# Mutating a minibinder against a RidA family protein

The target is a RidA family protein from Stutzerimonas nitrititolerans.

Target sequence: MDGVPVVLGRRSLPSAGADRHQRLPARIAGQGGETADGWLSALFCEQVRQALKNLCTAIEAVGGSPQQIAKLTVLIVDHSEARLQVFGEELVHALGRGPKPACTLIPVPRLALDGMLFEVEAVVLLDEV

Starting binder sequence: SRRIRVSVFNGDILLFQVDVSEDDVEIEVRDKDGGAKRVIIIRLPDEIVVFYAPADRLKVYVREL

Co-folded model of the target and the binder:
Amino acid sequence: MDGVPVVLGRRSLPSAGADRHQRLPARIAGQGGETADGWLSALFCEQVRQALKNLCTAIEAVGGSPQQIAKLTVLIVDHSEARLQVFGEELVHALGRGPKPACTLIPVPRLALDGMLFEVEAVVLLDEV
Amino acid sequence: SRRIRVSVFNGDILLFQVDVSEDDVEIEVRDKDGGAKRVIIIRLPDEIVVFYAPADRLKVYVREL
């Protein structure tokens, strides 16, 4: 048998390094605009909003917050300056006021699933000992 | 300590793989959104990697090397 599935709660605690103010990076795998039940809107703005919501859910699962995002990478199908504007507005909505993280935007021919127009991944700096 | 291979899949697609000492990794699997989605958290000494995807597709496997 090649590998045993991990179904629930298996843990091994890594050795912590020296305790400091240093943050531990968390890489959040890319998020598309699917809802929990698998619905994917045909509208770009709705996909962006849902993807950012999904991103925040993943960040919060490891005890982070959206304000701890250090870097975003976004992938956009059929990119245009209009879509740049929509993304910028949705980002302000999701992250609120204040400095925005460094962001790279990459126009792409398509994403993993039919109908996907937007995907976002993040690096987050967590407070860790 | 033993070396292991940790692999994360979405369906048949390999998303992530690392070969590490078993003492250097923590793996956490949680259900989210009423069981519709899953979070997999891979904690390594210098970083964390987080996956969030439909629970029927997102799987993690451990194999001893």

All structures and effects on binding described here are computational predictions, not laboratory measurements.

## 1. R30F+A36V

R30F+A36V has no appreciable predicted effect, so the starting design remains the parent sequence. Binder Arg30 hydrogen-bonds to the backbone of target Ala61, whereas Phe30 packs against that residue, perhaps an even trade. Binder position 36 only grazes target Ala36 as either alanine or valine.

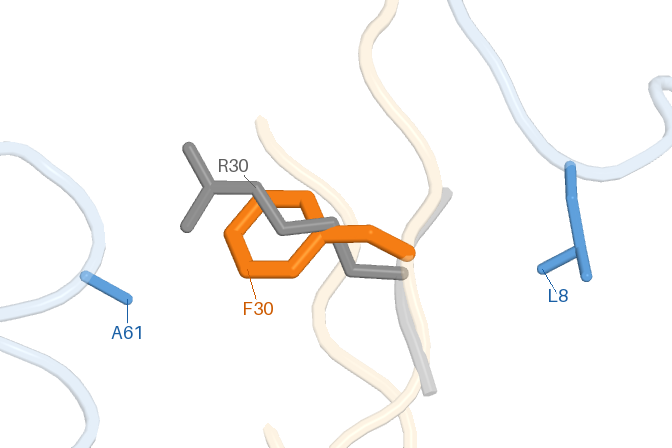
R30F near target Leu8 and Ala61, with the old side chain in gray, the new one in orange and target residues in blue. Only one of the repeated predictions is pictured each time, with dashes for its possible hydrogen bonds; the text counts only contacts that most of the models share.

## 2. E22L+V29T

The predicted effect of E22L+V29T is neutral, although the binder shifts on the target. Its loop position 22 makes no lasting contact before or after. In strand 3, Thr29 gives up only the marginal contact of Val29 with target Val7, so there seems little to lose.

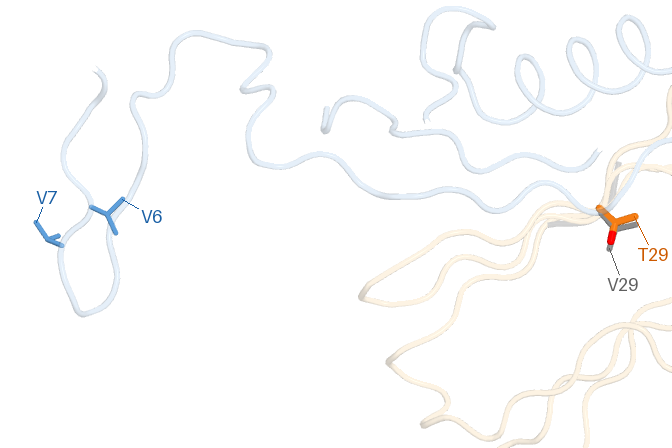
V29T near target Val6 and Val7.

## 3. E28D+V50M

E28D+V50M is predicted to destabilize the complex. In binder strand 5, Met50 keeps the backbone hydrogen bonds of Val50 to target Arg27 and Ala29 and its packing against Ile28, Ala58 and Val62. Binder Asp28 even adds a salt bridge to target Arg10. The contacts therefore do not explain the loss.

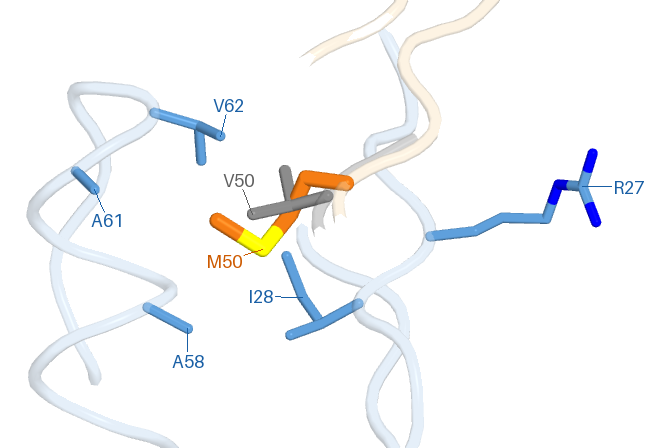
V50M among target Ile28, Ala58 and Val62.

## 4. E47N+V50M

For E47N+V50M, the predicted effect is negative. Uncharged Asn47 cannot keep the salt bridge between binder Glu47 and target Arg27, while Met50 again preserves its contacts. Both methionine variants fare worse, hinting that compact, strand-favoring valine suits this site better, but neither isolates V50M.

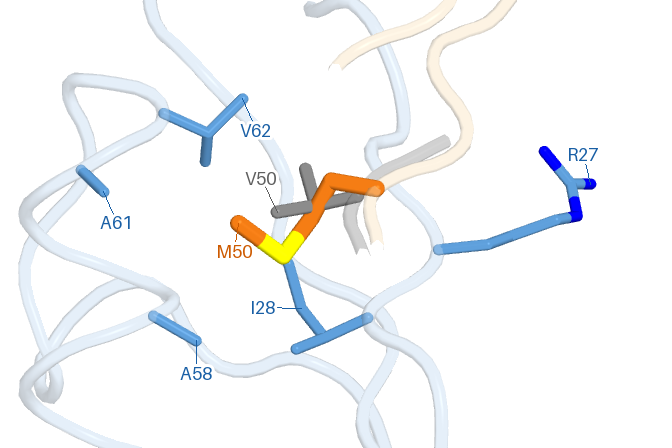
V50M beside target Arg27, Ile28 and Val62.

## 5. E28I+K37Y

E28I+K37Y has a negative predicted effect. In binder strand 4, Lys37 rests against target Ala36; Tyr37 extends this packing to Thr35 and hydrogen-bonds to the target backbone at Glu34, Thr35 and Ala36. Meanwhile, binder Asp33 loses its contact with that loop, and binder Ile28 merely brushes target Gly9. Additional hydrogen bonds do not guarantee a better design.

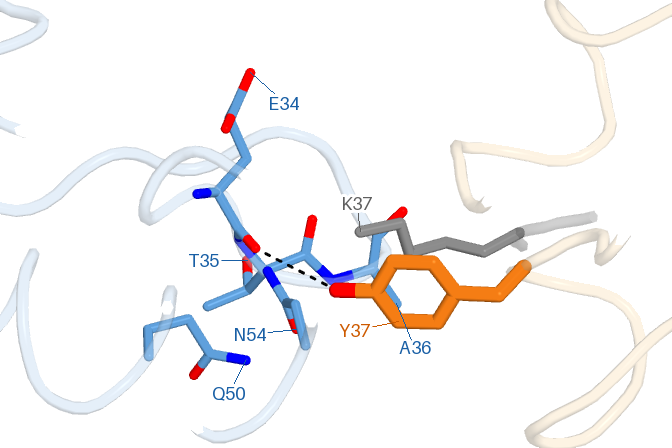
K37Y beside target Glu34, Thr35 and Ala36.

## 6. E28R+K37Y

E28R+K37Y is also predicted to destabilize the complex. Binder Tyr37 makes the same loop contacts, and Arg28, like the glutamate it replaces, finds no steady partner. The contacts offer no clear cause: both Tyr37 variants also remove Glu28, so either change could be responsible.

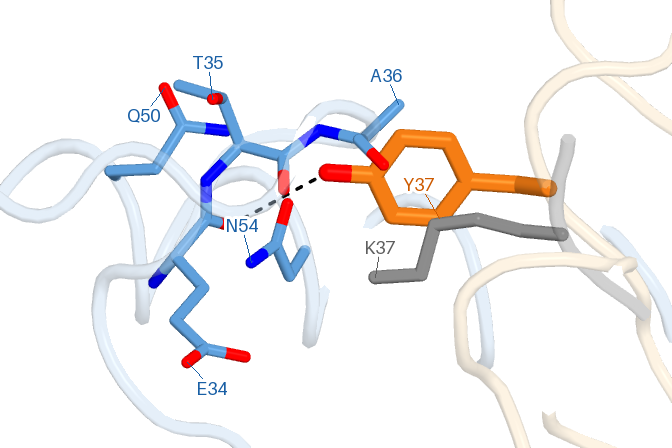
K37Y with target Glu34, Thr35, Ala36 and Asn54.

## 7. K32R+D46S

Predicted stability is about the same with K32R+D46S, despite a shift in the binder's placement. Its Arg32 packs against target Thr57, which Lys32 only skims. Binder loop position 46 stays at the fringe of target Leu24 and Pro25, which may explain why removing its charge is tolerated.

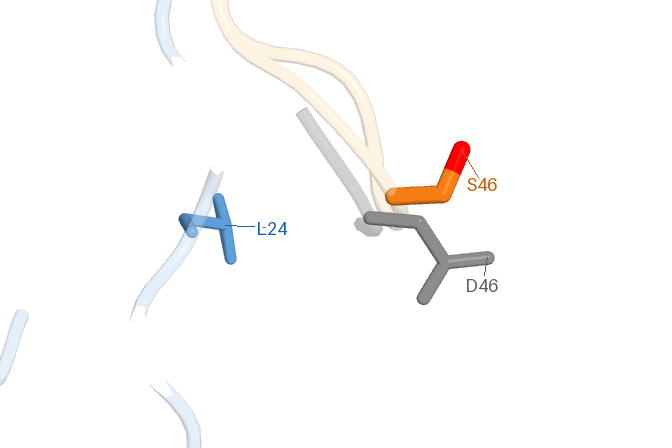
D46S near target Leu24.

## 8. A36K+P54L

A36K+P54L is predicted to stabilize the complex, and this variant becomes the parent sequence. Where the binder's alanine hardly reaches the target, Lys36 packs against target Ala36 and forms a salt bridge with Asp37. In binder strand 5, Pro54 has no steady contact, but Leu54 lies against target Ala36 and Gly38.

Both mutations thus engage one target loop. Lysine complements its acidic residue, and leucine can cover the surface left accessible by its small side chains. Replacing proline may also favor a regular strand. The benefit cannot be assigned to either mutation alone.

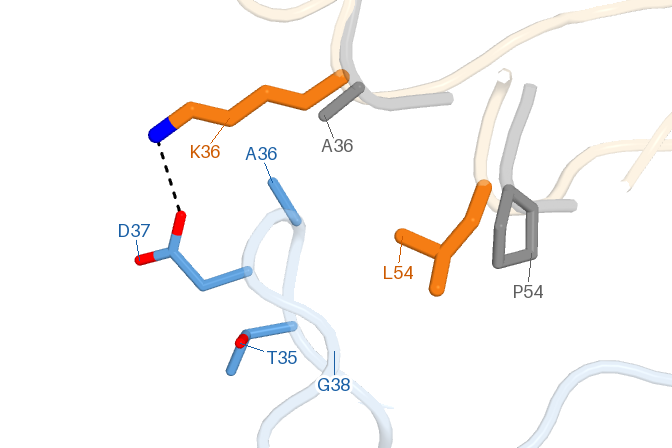
A36K+P54L beside target Ala36, Asp37 and Gly38.

## 9. R30F+L54Y

Against the new parent sequence, R30F+L54Y is predicted to be neutral. Binder Tyr54 keeps the leucine's contacts, reaches target Glu34 and hydrogen-bonds to the backbone of Thr35 and Gly38. Binder Phe30 again trades a hydrogen bond for packing at target Ala61, and binder Val50 loses contact with target Ala58. Gains and losses may cancel.

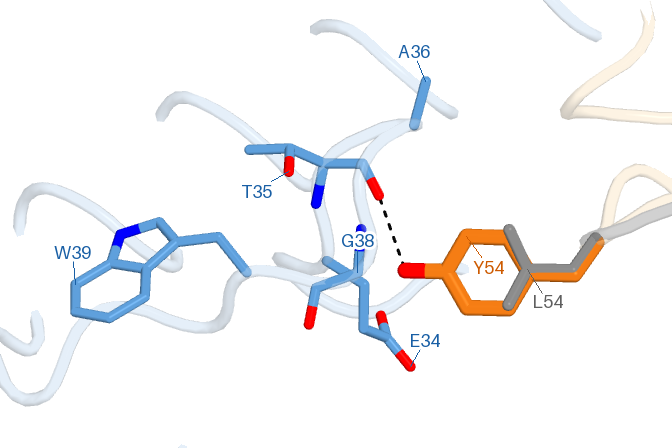
L54Y near target Glu34, Thr35 and Gly38, with the old binder superimposed on the new pose.

## 10. V39W+L54Y

V39W+L54Y leaves predicted stability essentially unchanged. Binder Val39 touches the target helix at Ala61; the larger Trp39 also covers Thr57 and Ala58 and hydrogen-bonds to the Thr57 backbone. Binder Tyr54 repeats its loop contacts. Valine and leucine appear sufficient at these sites, and both are retained.

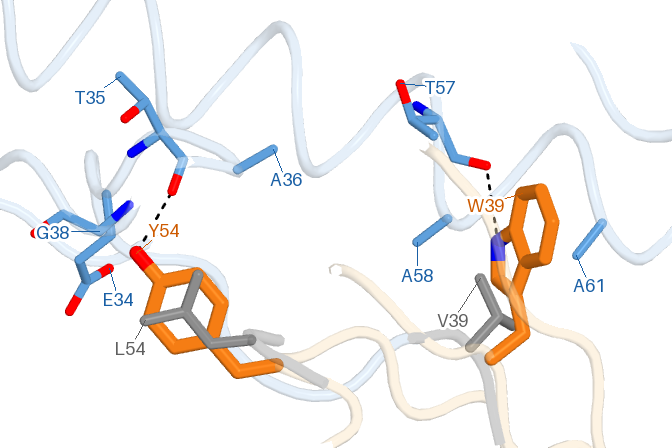
V39W+L54Y with target Glu34, Ala36, Thr57 and Ala61.

## 11. F16V+Y52R

The predicted effect of F16V+Y52R is strongly negative. Binder Tyr52 packs against target Gln31, Asn54, Thr57 and Ala58. Arg52 keeps the backbone hydrogen bond to Gln31 but packs only against Thr57 and Ala58, and binder Lys36 and Val50 also lose packing. A flexible, charged chain probably replaces the flat ring poorly. Binder Phe16 only grazes target Arg27, though its replacement could affect the fold.

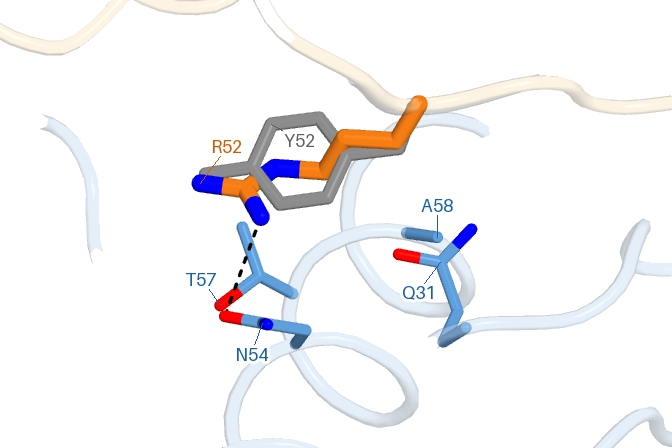
Y52R among target Gln31, Asn54, Thr57 and Ala58, with the old binder superimposed on the new pose.

## 12. F16K+K32R

F16K+K32R is predicted neither to stabilize nor to destabilize the complex. Binder Lys32 already contacts target Thr57 in this parent sequence, and Arg32 does the same. Binder Lys16 makes no lasting contact. That Phe16 can be replaced here points toward Y52R as the likelier cause of the previous loss.

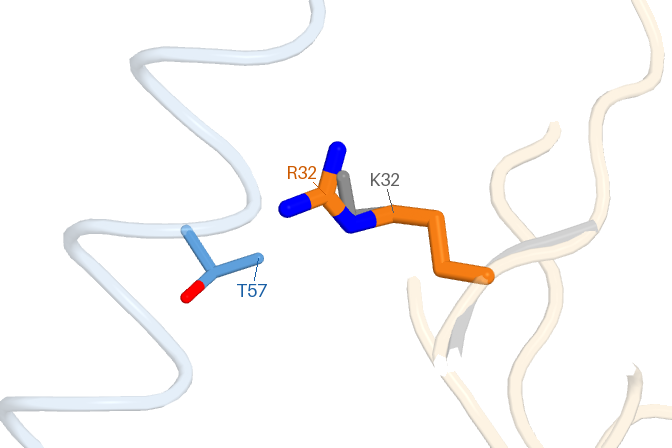
K32R beside target Thr57, with the old binder superimposed on the new pose.

## 13. R30K+K32Y

R30K+K32Y has a positive predicted effect and is carried forward as the parent sequence. Binder Lys30 preserves the hydrogen bond to the backbone of target Ala61, while binder Tyr32 spans target Thr57 and Ala61, where lysine reaches only Thr57. These residues lie one helical turn apart and plausibly offer a good seat for a ring.

Elsewhere in strand 3, binder Glu26 gains a salt bridge to target Arg10, binder Glu28 packs against the same arginine, and binder Ile27 forms a backbone hydrogen bond with target Arg11. These contacts may contribute, and the two mutations' shares remain unresolved.

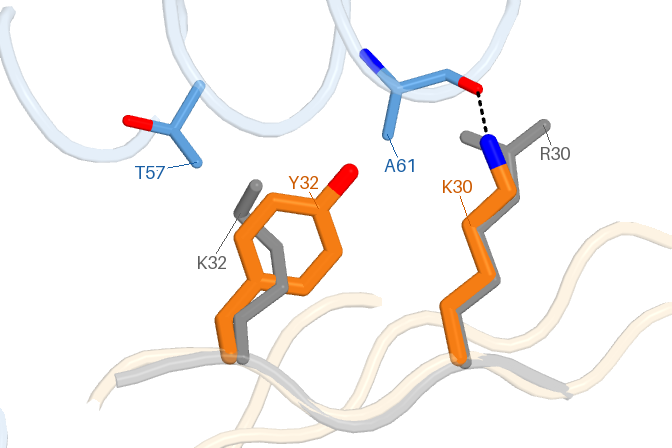
R30K+K32Y beside target Thr57 and Ala61, with the old binder superimposed on the new pose.

## 14. K37H+I48W

K37H+I48W is predicted to destabilize the complex severely. Binder Trp48 keeps the backbone pairing of Ile48 with target Pro25 and Arg27 and extends its packing from Ala26 to Leu24 and Leu126. Binder His37 adds a hydrogen bond to the backbone of target Ala36, while binder Lys36 loses its packing there. The contacts hardly account for so large a loss; the rings may be difficult to accommodate.

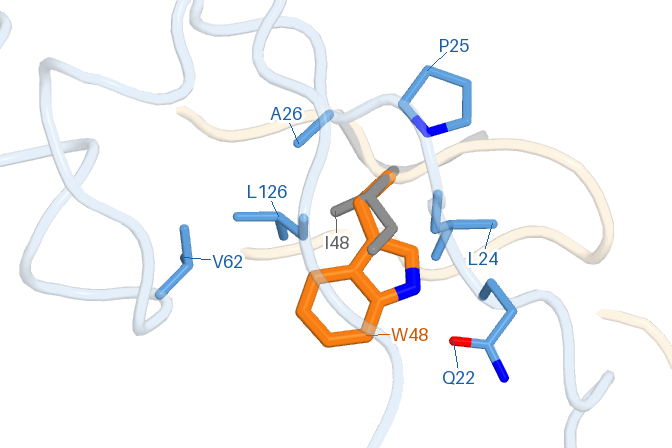
I48W among target Leu24, Ala26 and Leu126.

## 15. R43L+L44R

With R43L+L44R, the predicted effect is strongly negative, and the binder can no longer be placed reliably on the target. In the parent sequence, Arg43 and Leu44 only brush target Val62 and Leu24, respectively. Because neighboring side chains in a strand point opposite ways, swapping charged and hydrophobic residues may disrupt the binder's own fold.

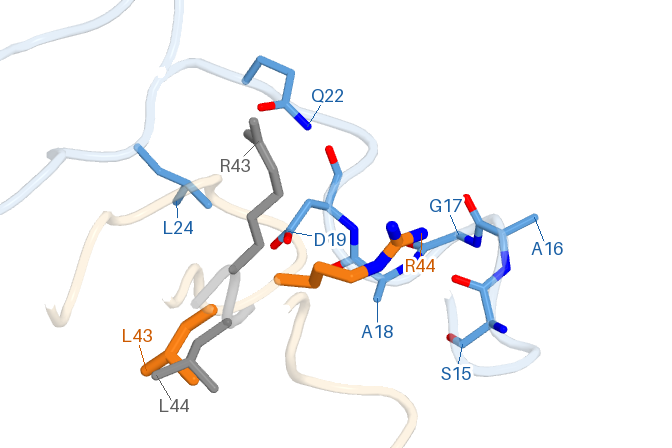
R43L+L44R near target Asp19, Gln22 and Leu24, with the variant superimposed on the parent's pose.

## 16. I27E+F51M

A large destabilization is predicted for I27E+F51M. Binder Met51 still touches target Ala29, as Phe51 does, but binder Glu27 loses the backbone hydrogen bond of Ile27 to target Arg11. Binder Glu26 also loses its salt bridge, and binder Val29 leaves target Val7 and Leu8. A charge at position 27 may unsettle strand 3, although F51M could contribute.

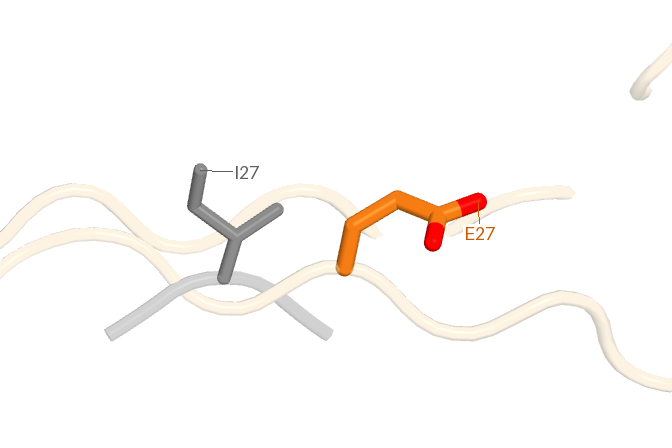
I27E, with the old binder superimposed on the new pose and no target residue near enough to show.

## 17. K36F+D46E

K36F+D46E has a strongly negative predicted effect. Binder Phe36 cannot form the lysine's salt bridge to target Asp37 and scarcely reaches target Ala36, and binder Val29 loses contact with target Val7. Since binder position 46 remains peripheral, removal of Lys36 is the likelier cause.

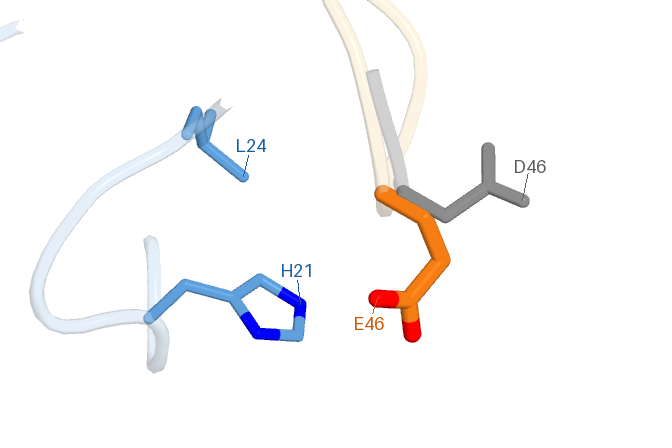
D46E near target His21 and Leu24.

## 18. Y52G+Y61E

Y52G+Y61E is predicted to destabilize the complex. Binder Gly52 retains the backbone hydrogen bond to target Gln31 but none of the ring's packing, and in strand 6, Glu61 loses the contacts of Tyr61 with target Met1 and Pro5. The binder shifts, breaking its bonds to target Arg10 and Arg11. New hydrogen bonds from binder Lys37 to target Glu34 and Asn54 apparently do not compensate.

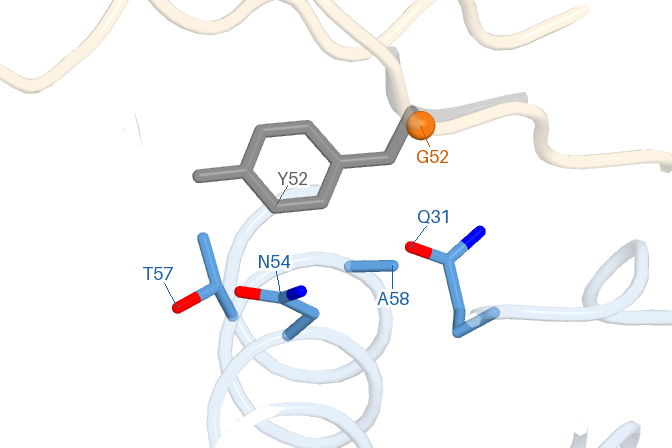
Y52G among target Gln31, Asn54, Thr57 and Ala58.

## 19. E28Y+K30H

The predicted effect of E28Y+K30H is negative. Binder Glu28 and Lys30 contact target Arg10 and Ala61, respectively, whereas neither replacement holds a steady contact. The binder moves, and its Glu26 and Ile27 lose their bonds to target Arg10 and Arg11, suggesting that the strand 3 contacts depend on one another.

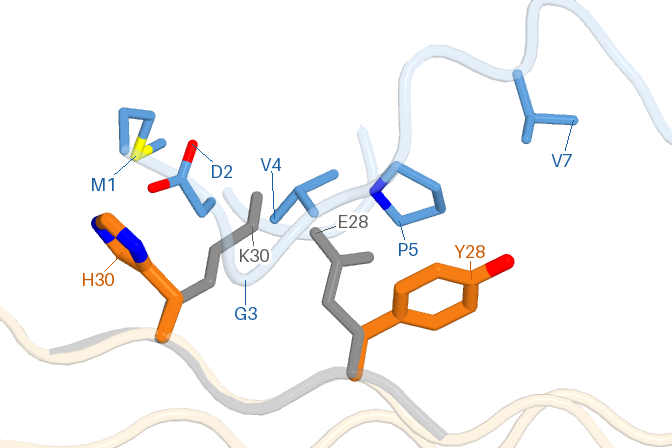
E28Y+K30H with target Met1 to Pro5 and Val7, the old binder superimposed on the new pose.

## The final design and what the target favors

The best design overall is variant 13, which carries R30K+K32Y+A36K+P54L and has a confidently predicted interface.

Final binder sequence: SRRIRVSVFNGDILLFQVDVSEDDVEIEVKDYDGGKKRVIIIRLPDEIVVFYALADRLKVYVREL

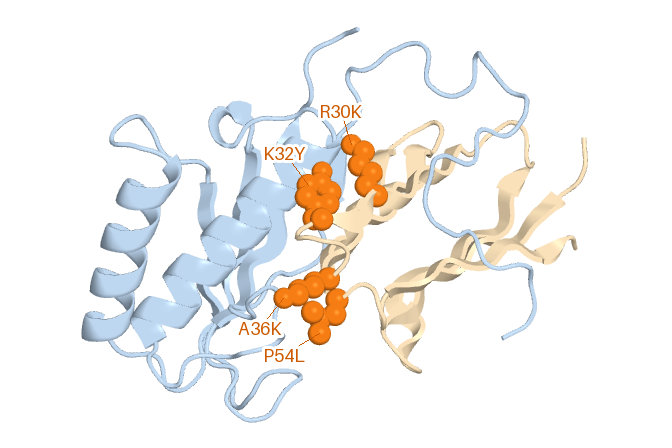
The final complex, with the target in pale blue, the binder in pale orange and the mutated side chains as orange spheres.

The predictions favor a binder whose strands pair with the target backbone: strand 5 along Pro25 to Ala29, strand 3 along Gly9 to Arg11, and strand 6 along Val4 to Val6. On the binder, they favor branched hydrophobic residues at 27, 48 and 50, tyrosines at 32 and 52 against the target helix, and leucine or tyrosine at 54 against the loop around target Ala36. Binder Glu26, Lys36 and Glu47 supply charges complementary to target Arg10, Asp37 and Arg27, respectively.

Because the mutations come in pairs, individual cautions are tentative. The predictions disfavor variants that remove binder Tyr52, Lys36 or Glu28, put a charge at 27, swap residues 43 and 44, enlarge 48 or 50, or place a ring at 37. Extra contacts from a larger side chain do not by themselves improve predicted binding.